Reading a protein interface one change at a time

The target is a pentapeptide repeat-containing protein from Ochrophyta, a group of algae. Proteins of this family coil their short repeats into a compact helical stack of strands.

Target sequence: MSGAAFADGGNGGATSMANAKITTGGASTLQSGRTIAITRGVNLDRQDFSNQNLRGVAFQQSIVRDASFKNSNLFGSSFFDATLDGTDFENADMTQANVEMAQFNRANLKNAVVKEMYVSGSTLFEGVASIENSDWSDTMLRRDQTKYLCAHPTAKGTNPKTGVDTRESLMCPD

The binder is a minibinder of 65 residues, a helix followed by three strands.

Starting binder sequence: QMTLEEVEEEIEEIAEELEADDVMVIPANEDEEKGTIDLIVLFLKKDESGILNVAEMVTFPAKLQ

Structure prediction before any mutation:
């Protein structure tokens, strides 16, 4: 995570950025000239974040349905408790991303690098659209999560960036 | 490439024009060697349910210094 710090401005205002700090640790909001953390109630549905370097950016507790992160660098990012229904992560690098309590219904993880992610038992992979060619190396999963993913019809192939076999990375019983 | 002050001024102007209820800033594509960063800015308007929806999204290429 790289740092960008802004000096506080003295001007007040409902949407003035002069009274806010942009943090390098995640997305921020400006309300009445103040920096606030991303909270529930922000709807990012269908937004296009493809082809971006979003290393370390936080989208926690966001509603991010049918959005795109195709080809994006999401290394160390956070989707903690995020609703990711239908969101496209094709070719994304999500190494060390926090996806605890996230919901991946209809999400596309084709060719994604999903190594070393932070997953909780509450993380829902049920309904995921594809994990084809994804690399799950060193991502700790509950047995029920692994069983589901290994039984998924798209649990096959080899990651084009890492060269790692998807089923091998999930430690699937074959 | 805009200075951060120039970006802040543009954000304020657009937010006022849109009557935005809040503004979300996402830092992207930071390049420490060039001293540059892109700021993806989402202008939010609250609906009747109290949910903040994206009214406009603008990306500003900016200087880190």
């Amino acid at each position: 995570m790289s740092g960008a710090a802004f000096a506080d401005g003295g001007n007040g205002g409902a949407t003035s950025m002069a009274n806010a700090k942009i943090t390098t640790g995640g997305a921020s909001t400006l309300q009445s000239g103040r920096t606030i953390a991303i909270t529930r109630g922000v709807n990012l549905d269908r937004q296009d974040f493809s082809n971006q370097n979003l290393r370390g950016v936080a989208f926690q507790q966001s509603i991010v349905r049918d959005a795109s992160f195709k080809n994006s660098n999401l290394f160390g990012s956070s989707f903690f408790d995020a609703t990711l229904d239908g969101t496209d992560f094709e070719n994304a690098d999500m190494t060390q991303a926090n996806v605890e309590m996230a919901q991946f219904n209809r999400a596309n993880l084709k060719n994604a690098v999903v190594k070393e992610m932070y997953v909780s038992g509450s993380t829902l992979f049920e309904g995921v659209a594809s994990i084809e060619n994804s690399d799950w190396s060193d991502t700790m999963l509950r047995r029920d999560q692994t069983k589901y993913l290994c039984a998924h019809p798209t649990a096959k192939g080899t990651n084009p960036k890492t060269g790692v076999d998807t089923r091998e990375s999930l430690m699937c019983p074959d | 490439q805009m200075t951060l002050e120039e970006v802040e001024e543009e954000i304020e102007e657009i937010a006022e024009e849109l009557e935005a209820d809040d503004v979300m800033v996402i830092p992207a594509n930071e390049d420490e060697e060039k001293g540059t960063i892109d700021l993806i800015v989402l202008f939010l308007k609250k609906d009747e349910s109290g949910i903040l929806n994206v009214a406009e999204m603008v990306t500003f290429p900016a200087k880190l210094q």

The site posed a mixed chemical problem. The target offered greasy side chains, among them I22, I38, L44, F49 and V57, which favor nonpolar partners. Between them lay polar groups such as N43, Q47, D48, Q52 and N53, which lose contact with water when covered and need hydrogen bonds in return. The starting binder answered with M24 and I26 on its first strand, L39 and I40 on its second, and L52 on its third, while its N29 and N53 supplied polar contacts. The structures were all computed, and whether each change strengthened, weakened or preserved binding was also judged by computation, not measured. Each design below was compared with the best design so far.

1. The first design carried M57K, on the binder's third strand. The methionine lay only lightly against the target's Q47, D48 and F49. The outcome of M57K for engagement of the target was predicted to be an improvement, so K57 was carried forward. The lysine side chain now made a hydrogen bond to the backbone of the target's D48. A likely reason is that a long, polar, positively charged side chain suited this polar, acidic spot better than methionine did.

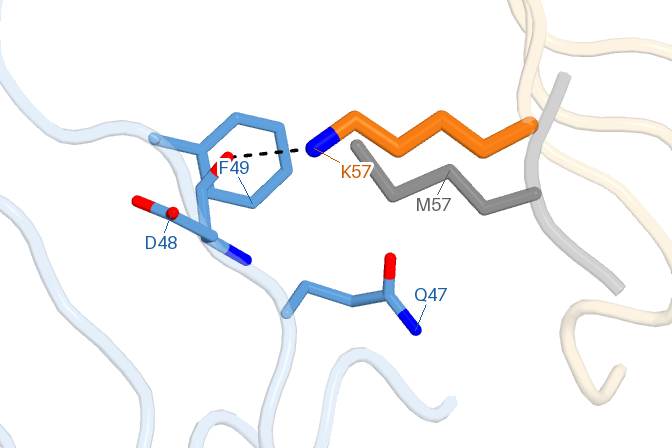
Close-up of M57K with the target's Q47, D48 and F49; the old side chain is gray, the new one orange and the target's residues blue. The close-ups each come from a single predicted structure, whose polar contacts are dashed; the text follows the consensus of the predictions, so the two can differ.

2. The next design made the change A20V, in the loop after the binder's helix. The alanine made only slight contact with the target's M17. Within the binder, the A20V change was predicted not to alter affinity for the target, and A20 stayed. The valine found no lasting contact, and the binder's A15 lost its own contact with M17. The added bulk probably had little to press against.

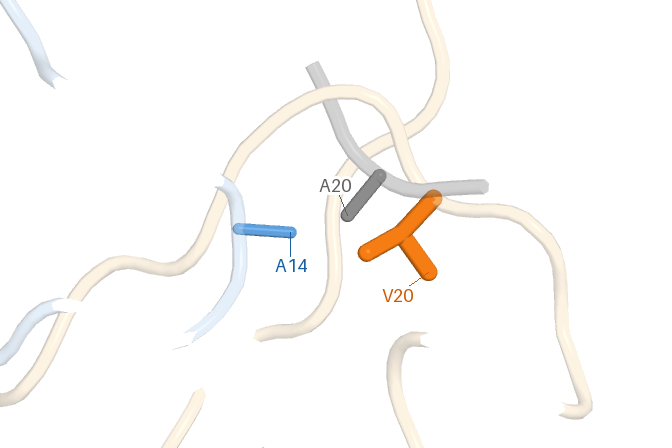
Close-up of A20V, with the target's A14.

3. This design joined V7A, on the helix, plus N53F, on the third strand. V7 had no lasting contact with the target, whereas N53 made a hydrogen bond to the target's N43. Following V7A plus N53F, the target was predicted to be bound far worse than by the best design so far, and neither change was kept. The model gave no trustworthy placement for this pair, so new contacts cannot be read from it. Phenylalanine's side chain cannot form the hydrogen bonds that asparagine's can, which may have contributed, but the two changes were not separated.

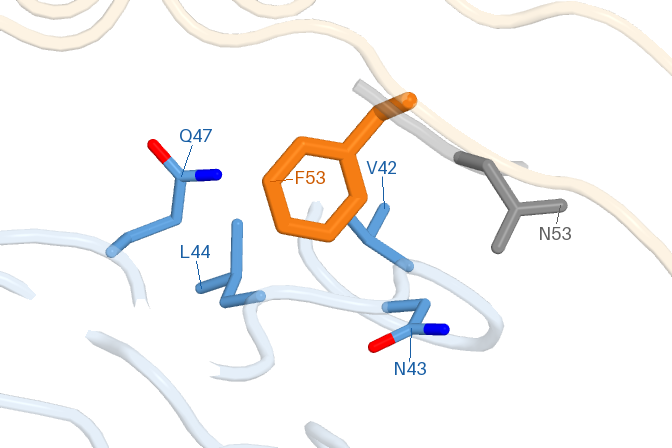
Close-up of N53F, laid onto the earlier design's pose, with the target's V42, N43, L44 and Q47.

4. Here D22L, on the first strand, was combined with L39I, on the second. D22 grazed the target's M17, and L39 had no lasting contact in the best design so far. The outcome of D22L plus L39I for engagement of the target was predicted to be a large loss, and both original residues stayed. L22 came lightly near the target's T29, T39 and V42, while I39 still touched nothing steadily. Losing the negative charge at 22 may have hurt, but the contacts do not account for so large a drop, nor show which change caused it.

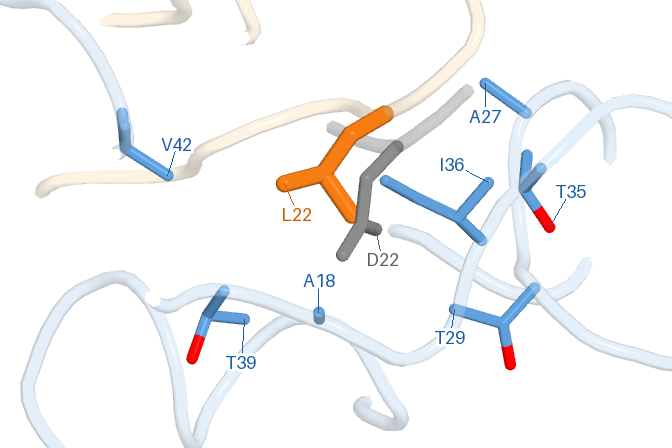
Close-up of D22L, with the target's A18, A27, T29, T35, I36, T39 and V42.

5. The loop position returned with A20L. As before, the alanine's only contact was a slight one with the target's M17. Within the binder, the A20L change was predicted to leave affinity for the target unaltered, and A20 stayed. The leucine reached no steady partner, and two contacts elsewhere disappeared: A15 with the target's M17, and L44 with its V42. Greater size here apparently brought no useful nonpolar contact.

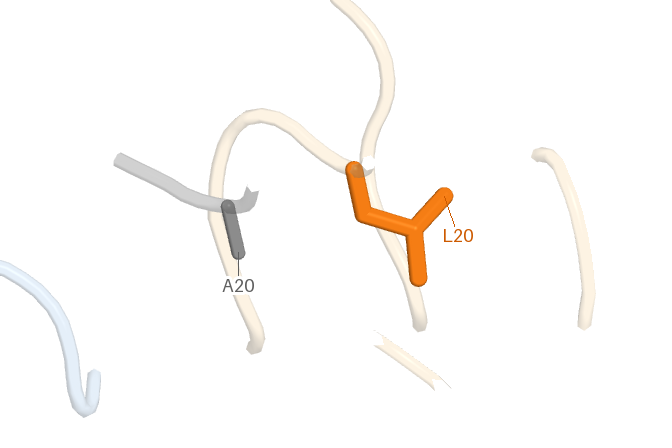
Close-up of A20L, where no target residue lies close enough to be drawn.

6. This design paired D22F, on the first strand, with L42A, on the second. D22 just met the target's M17, while L42 made light contact with its L44, Q47 and F49. Following D22F plus L42A, the target was predicted to be bound worse than by the best design so far, and neither change was carried forward. F22 settled against the target's I36, but A42 had no lasting contact. The smaller alanine may have given up useful nonpolar surface, though the pair leaves the share of each change unknown.

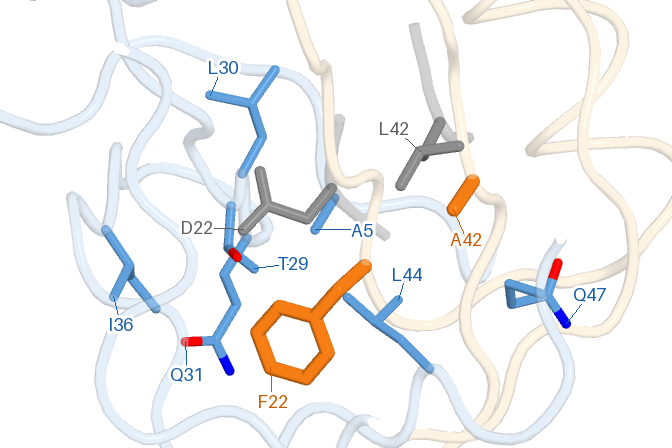
Close-up of D22F plus L42A, with the target's A5, T29, L30, Q31, I36, L44 and Q47.

7. The change N29L fell in the loop between the first two strands. N29 was richly bonded: its side chain made hydrogen bonds to the target's Q52 and to the backbone of N53, and its own backbone bonded with that of N53. The outcome of N29L for engagement of the target was predicted to be a large loss, and N29 stayed. No reliable placement emerged, so the fate of each bond is unknown. The probable reason is that leucine's nonpolar side chain cannot make the hydrogen bonds that asparagine's did.

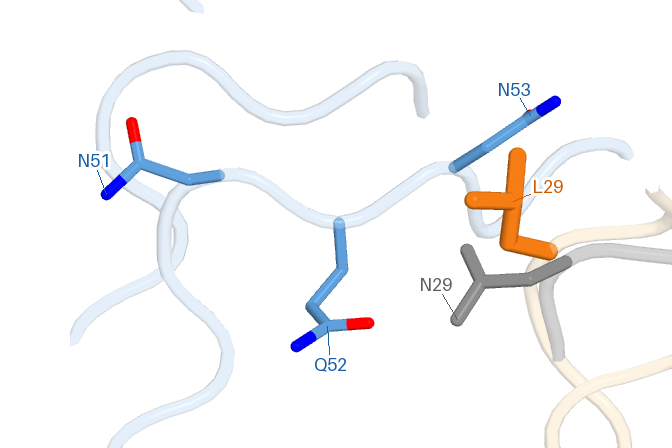
Close-up of N29L, with the target's N51, Q52 and N53.

8. On the binder's helix, I11F replaced an isoleucine that rested against the target's I22. Within the binder, the I11F change was predicted to make no difference to affinity for the target, and I11 stayed. F11 made only slight contact with the target's F6, and A15 lost its contact with M17. One nonpolar side chain had replaced another, which may be why the balance held.

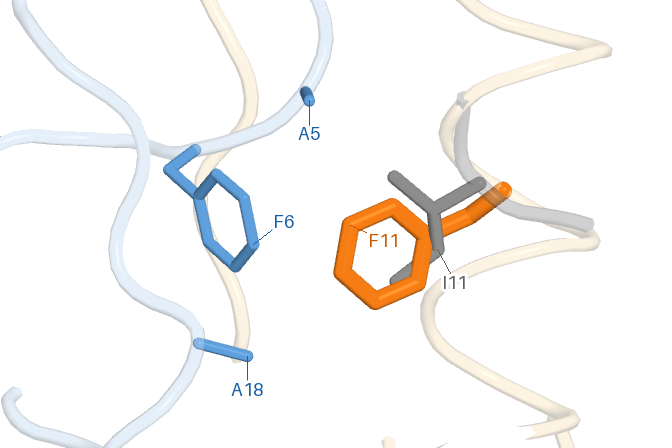
Close-up of I11F, with the old binder laid onto the new pose and the target's A5, F6 and A18.

9. L52F altered the third strand. L52 lay against the target's V42, while its backbone made hydrogen bonds with the backbones of G41 and N43. Following L52F, the target was predicted to be bound as well as by the best design so far, and L52 stayed. F52 kept all of these contacts. The backbone bonds did not depend on which side chain was present, and both side chains are nonpolar, so the even result is unsurprising.

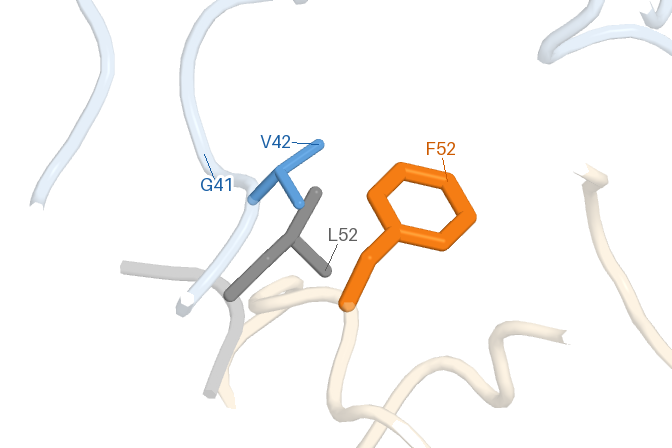
Close-up of L52F, with the target's G41 and V42.

10. E12A came next, on the helix, where E12 had no lasting contact with the target. The outcome of E12A for engagement of the target was predicted to be no change, and E12 stayed. A12 made no lasting contact either, although A15 again lost its contact with M17. With no partner at this position in that pose, there was probably little for the glutamate's removal to cost.

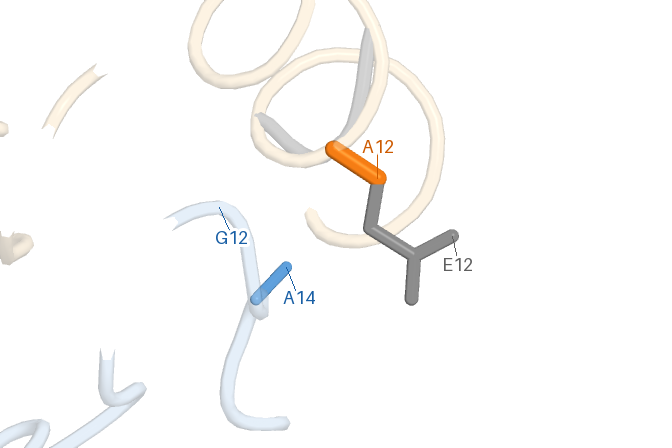
Close-up of E12A, with the old binder laid onto the new pose and the target's G12 and A14.

11. Three changes came together: V25I plus I26L on the first strand, and K57L on the third. V25 had no lasting contact, I26 lay among the target's F49, V57 and F59, and the K57 side chain made a hydrogen bond to the backbone of D48. Within the binder, the V25I plus I26L plus K57L change was predicted to decrease affinity for the target, and none was kept. I25 gained a backbone hydrogen bond with the target's S28, and L26 met A27, F49 and F59, but L57 only skimmed Q47. Loss of the lysine's hydrogen bond is a plausible cause, though the three effects were not isolated.

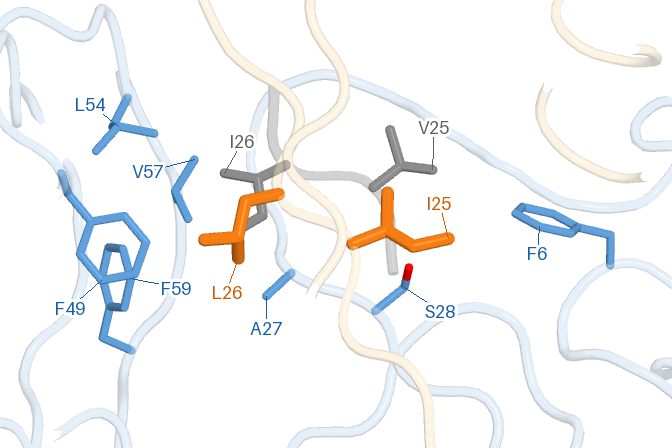
Close-up of V25I plus I26L, with the target's F6, A27, S28, F49, L54, V57 and F59.

12. A15I enlarged a small helix residue that rested against the target's M17. Following A15I, the target was predicted to be bound as well as by the best design so far, and A15 stayed. I15 had no steady contact, so the extra nonpolar bulk seems to have gone unused.

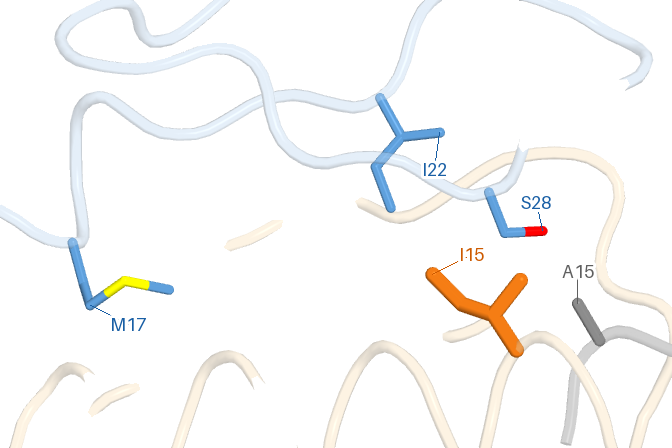
Close-up of A15I, with the target's M17, I22 and S28.

13. This design combined D22E plus V25I, both on the first strand. D22 lightly met the target's M17, and V25 had no lasting contact. The outcome of D22E plus V25I for engagement of the target was predicted to be an improvement, and both changes were carried forward. E22 formed a salt bridge with the target's K21 and lay against I38, while I25 rested on I22 and made a backbone hydrogen bond with the target's A20. Opposite charges at E22 and K21 offer a likely reason, but I25 may have contributed as well.

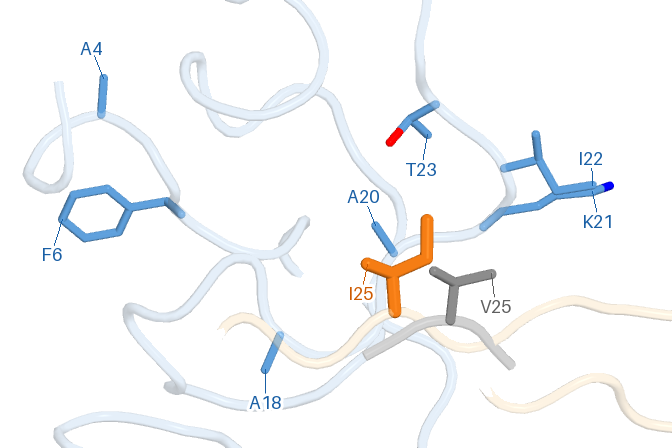
Close-up of V25I, with the target's A4, F6, A18, A20, K21, I22 and T23.

14. A20V returned, now joined by M24A plus I26L on the first strand. A20 had no lasting contact, M24 lay against the target's L44, and I26 sat among F49, V57 and F59. Within the binder, the A20V plus M24A plus I26L change was predicted to increase affinity for the target, and all three were carried forward. V20 lightly met R34, A24 lightly met I36 and I38, and L26 reached I38 as well as its former partners. The binder's V23 also gained backbone hydrogen bonds with R34 and I36, and its P27 met T15. Broader nonpolar contact by L26 may have helped, but no single change can take the credit.

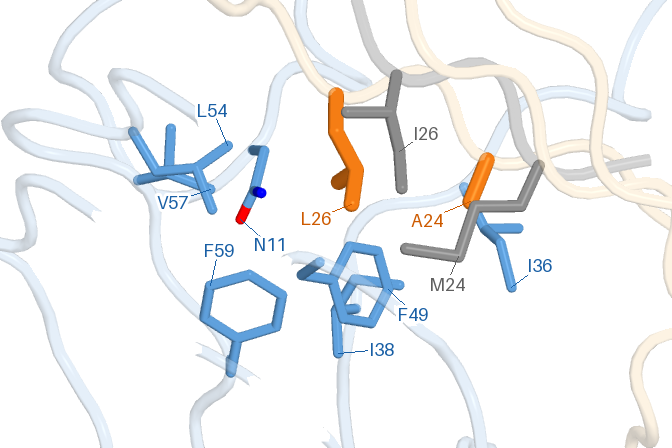
Close-up of M24A plus I26L, with the target's N11, I36, I38, F49, L54, V57 and F59.

15. E12L revisited the helix in a changed setting. E12 now lay against the target's T29, and its side chain made hydrogen bonds to T29 and to the backbone of L30. Following E12L, the target was predicted to be bound worse than by the best design so far, and E12 stayed. L12 moved against the target's A4 instead, and contacts elsewhere were lost, including V23 with R34 and P27 with T15. Leucine's side chain cannot make hydrogen bonds, which probably explains part of the loss.

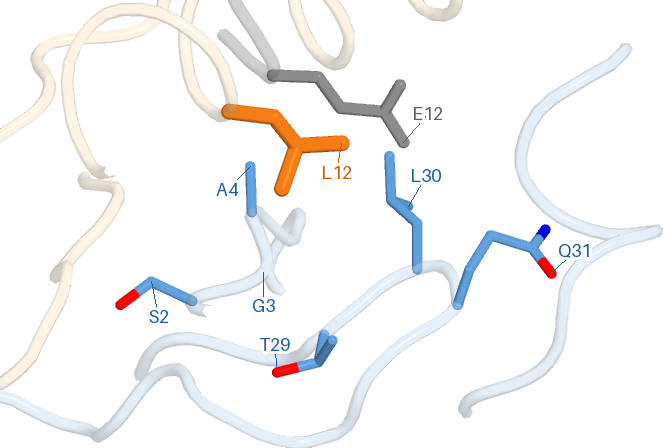
Close-up of E12L, with the target's S2, G3, A4, T29, L30 and Q31.

16. L39V trimmed a second-strand leucine that lay against the target's I22. The outcome of L39V for engagement of the target was predicted to be a large loss, and L39 stayed. V39 still touched I22, and the binder's V7 and E8 gained contacts there, while V23 lost its bond with R34 and P27 its contact with T15. Valine's smaller nonpolar surface may matter, but these contacts do not fully explain so large a drop.

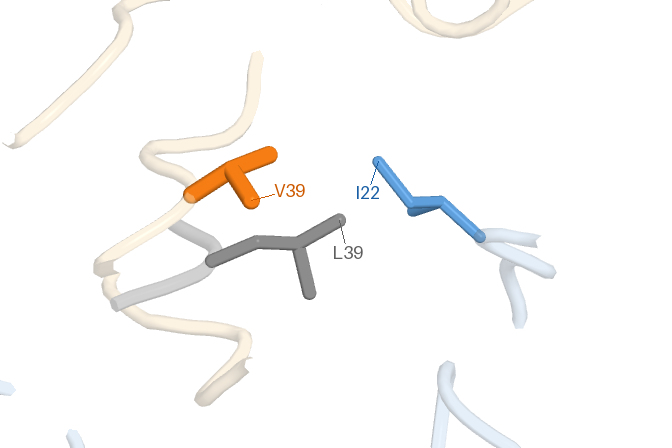
Close-up of L39V, with the target's I22.

The overall best was therefore the design reached with A20V plus M24A plus I26L, which also carried M57K, D22E and V25I. It was predicted to bind far better than the starting binder.

Final binder sequence: QMTLEEVEEEIEEIAEELEVDEVAILPANEDEEKGTIDLIVLFLKKDESGILNVAEKVTFPAKLQ

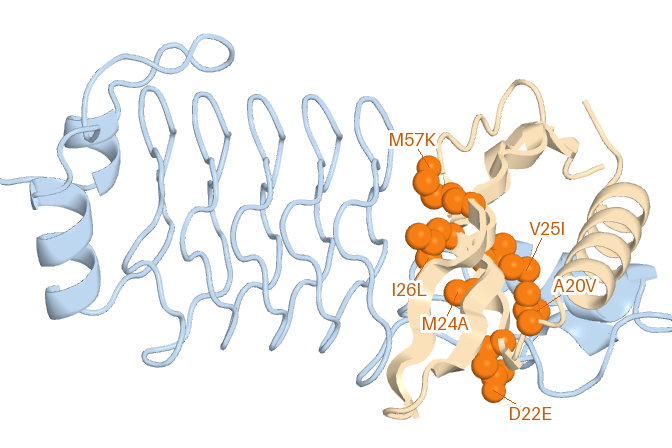
The whole final complex, with the target pale blue, the binder pale orange and the side chains that differ from the start shown as orange spheres.

What this target wants, as far as the predictions favor, is a nonpolar core framed by well-placed polar groups. In the binder, position 26 needed a nonpolar side chain facing the target's I38, F49, V57 and F59; leucine served in the final design, though it also appeared in a weaker combination. Position 39 favored leucine near I22. Position 29 favored asparagine, whose hydrogen bonds met Q52 and N53, and N53 on the third strand was best left alone, with the caution that its replacement was tested only alongside V7A. Position 57 favored lysine near D48. Position 22 favored an acid, with glutamate able to reach K21 or lie near R34; nonpolar replacements appeared only in losing pairs. E12 mattered once the pose brought it to T29 and L30, but not before. Positions 11, 15 and 52 tolerated a different nonpolar side chain, and extra bulk at 20 brought nothing by itself. The main thing to avoid was putting a greasy side chain where a polar one was already making hydrogen bonds to the target.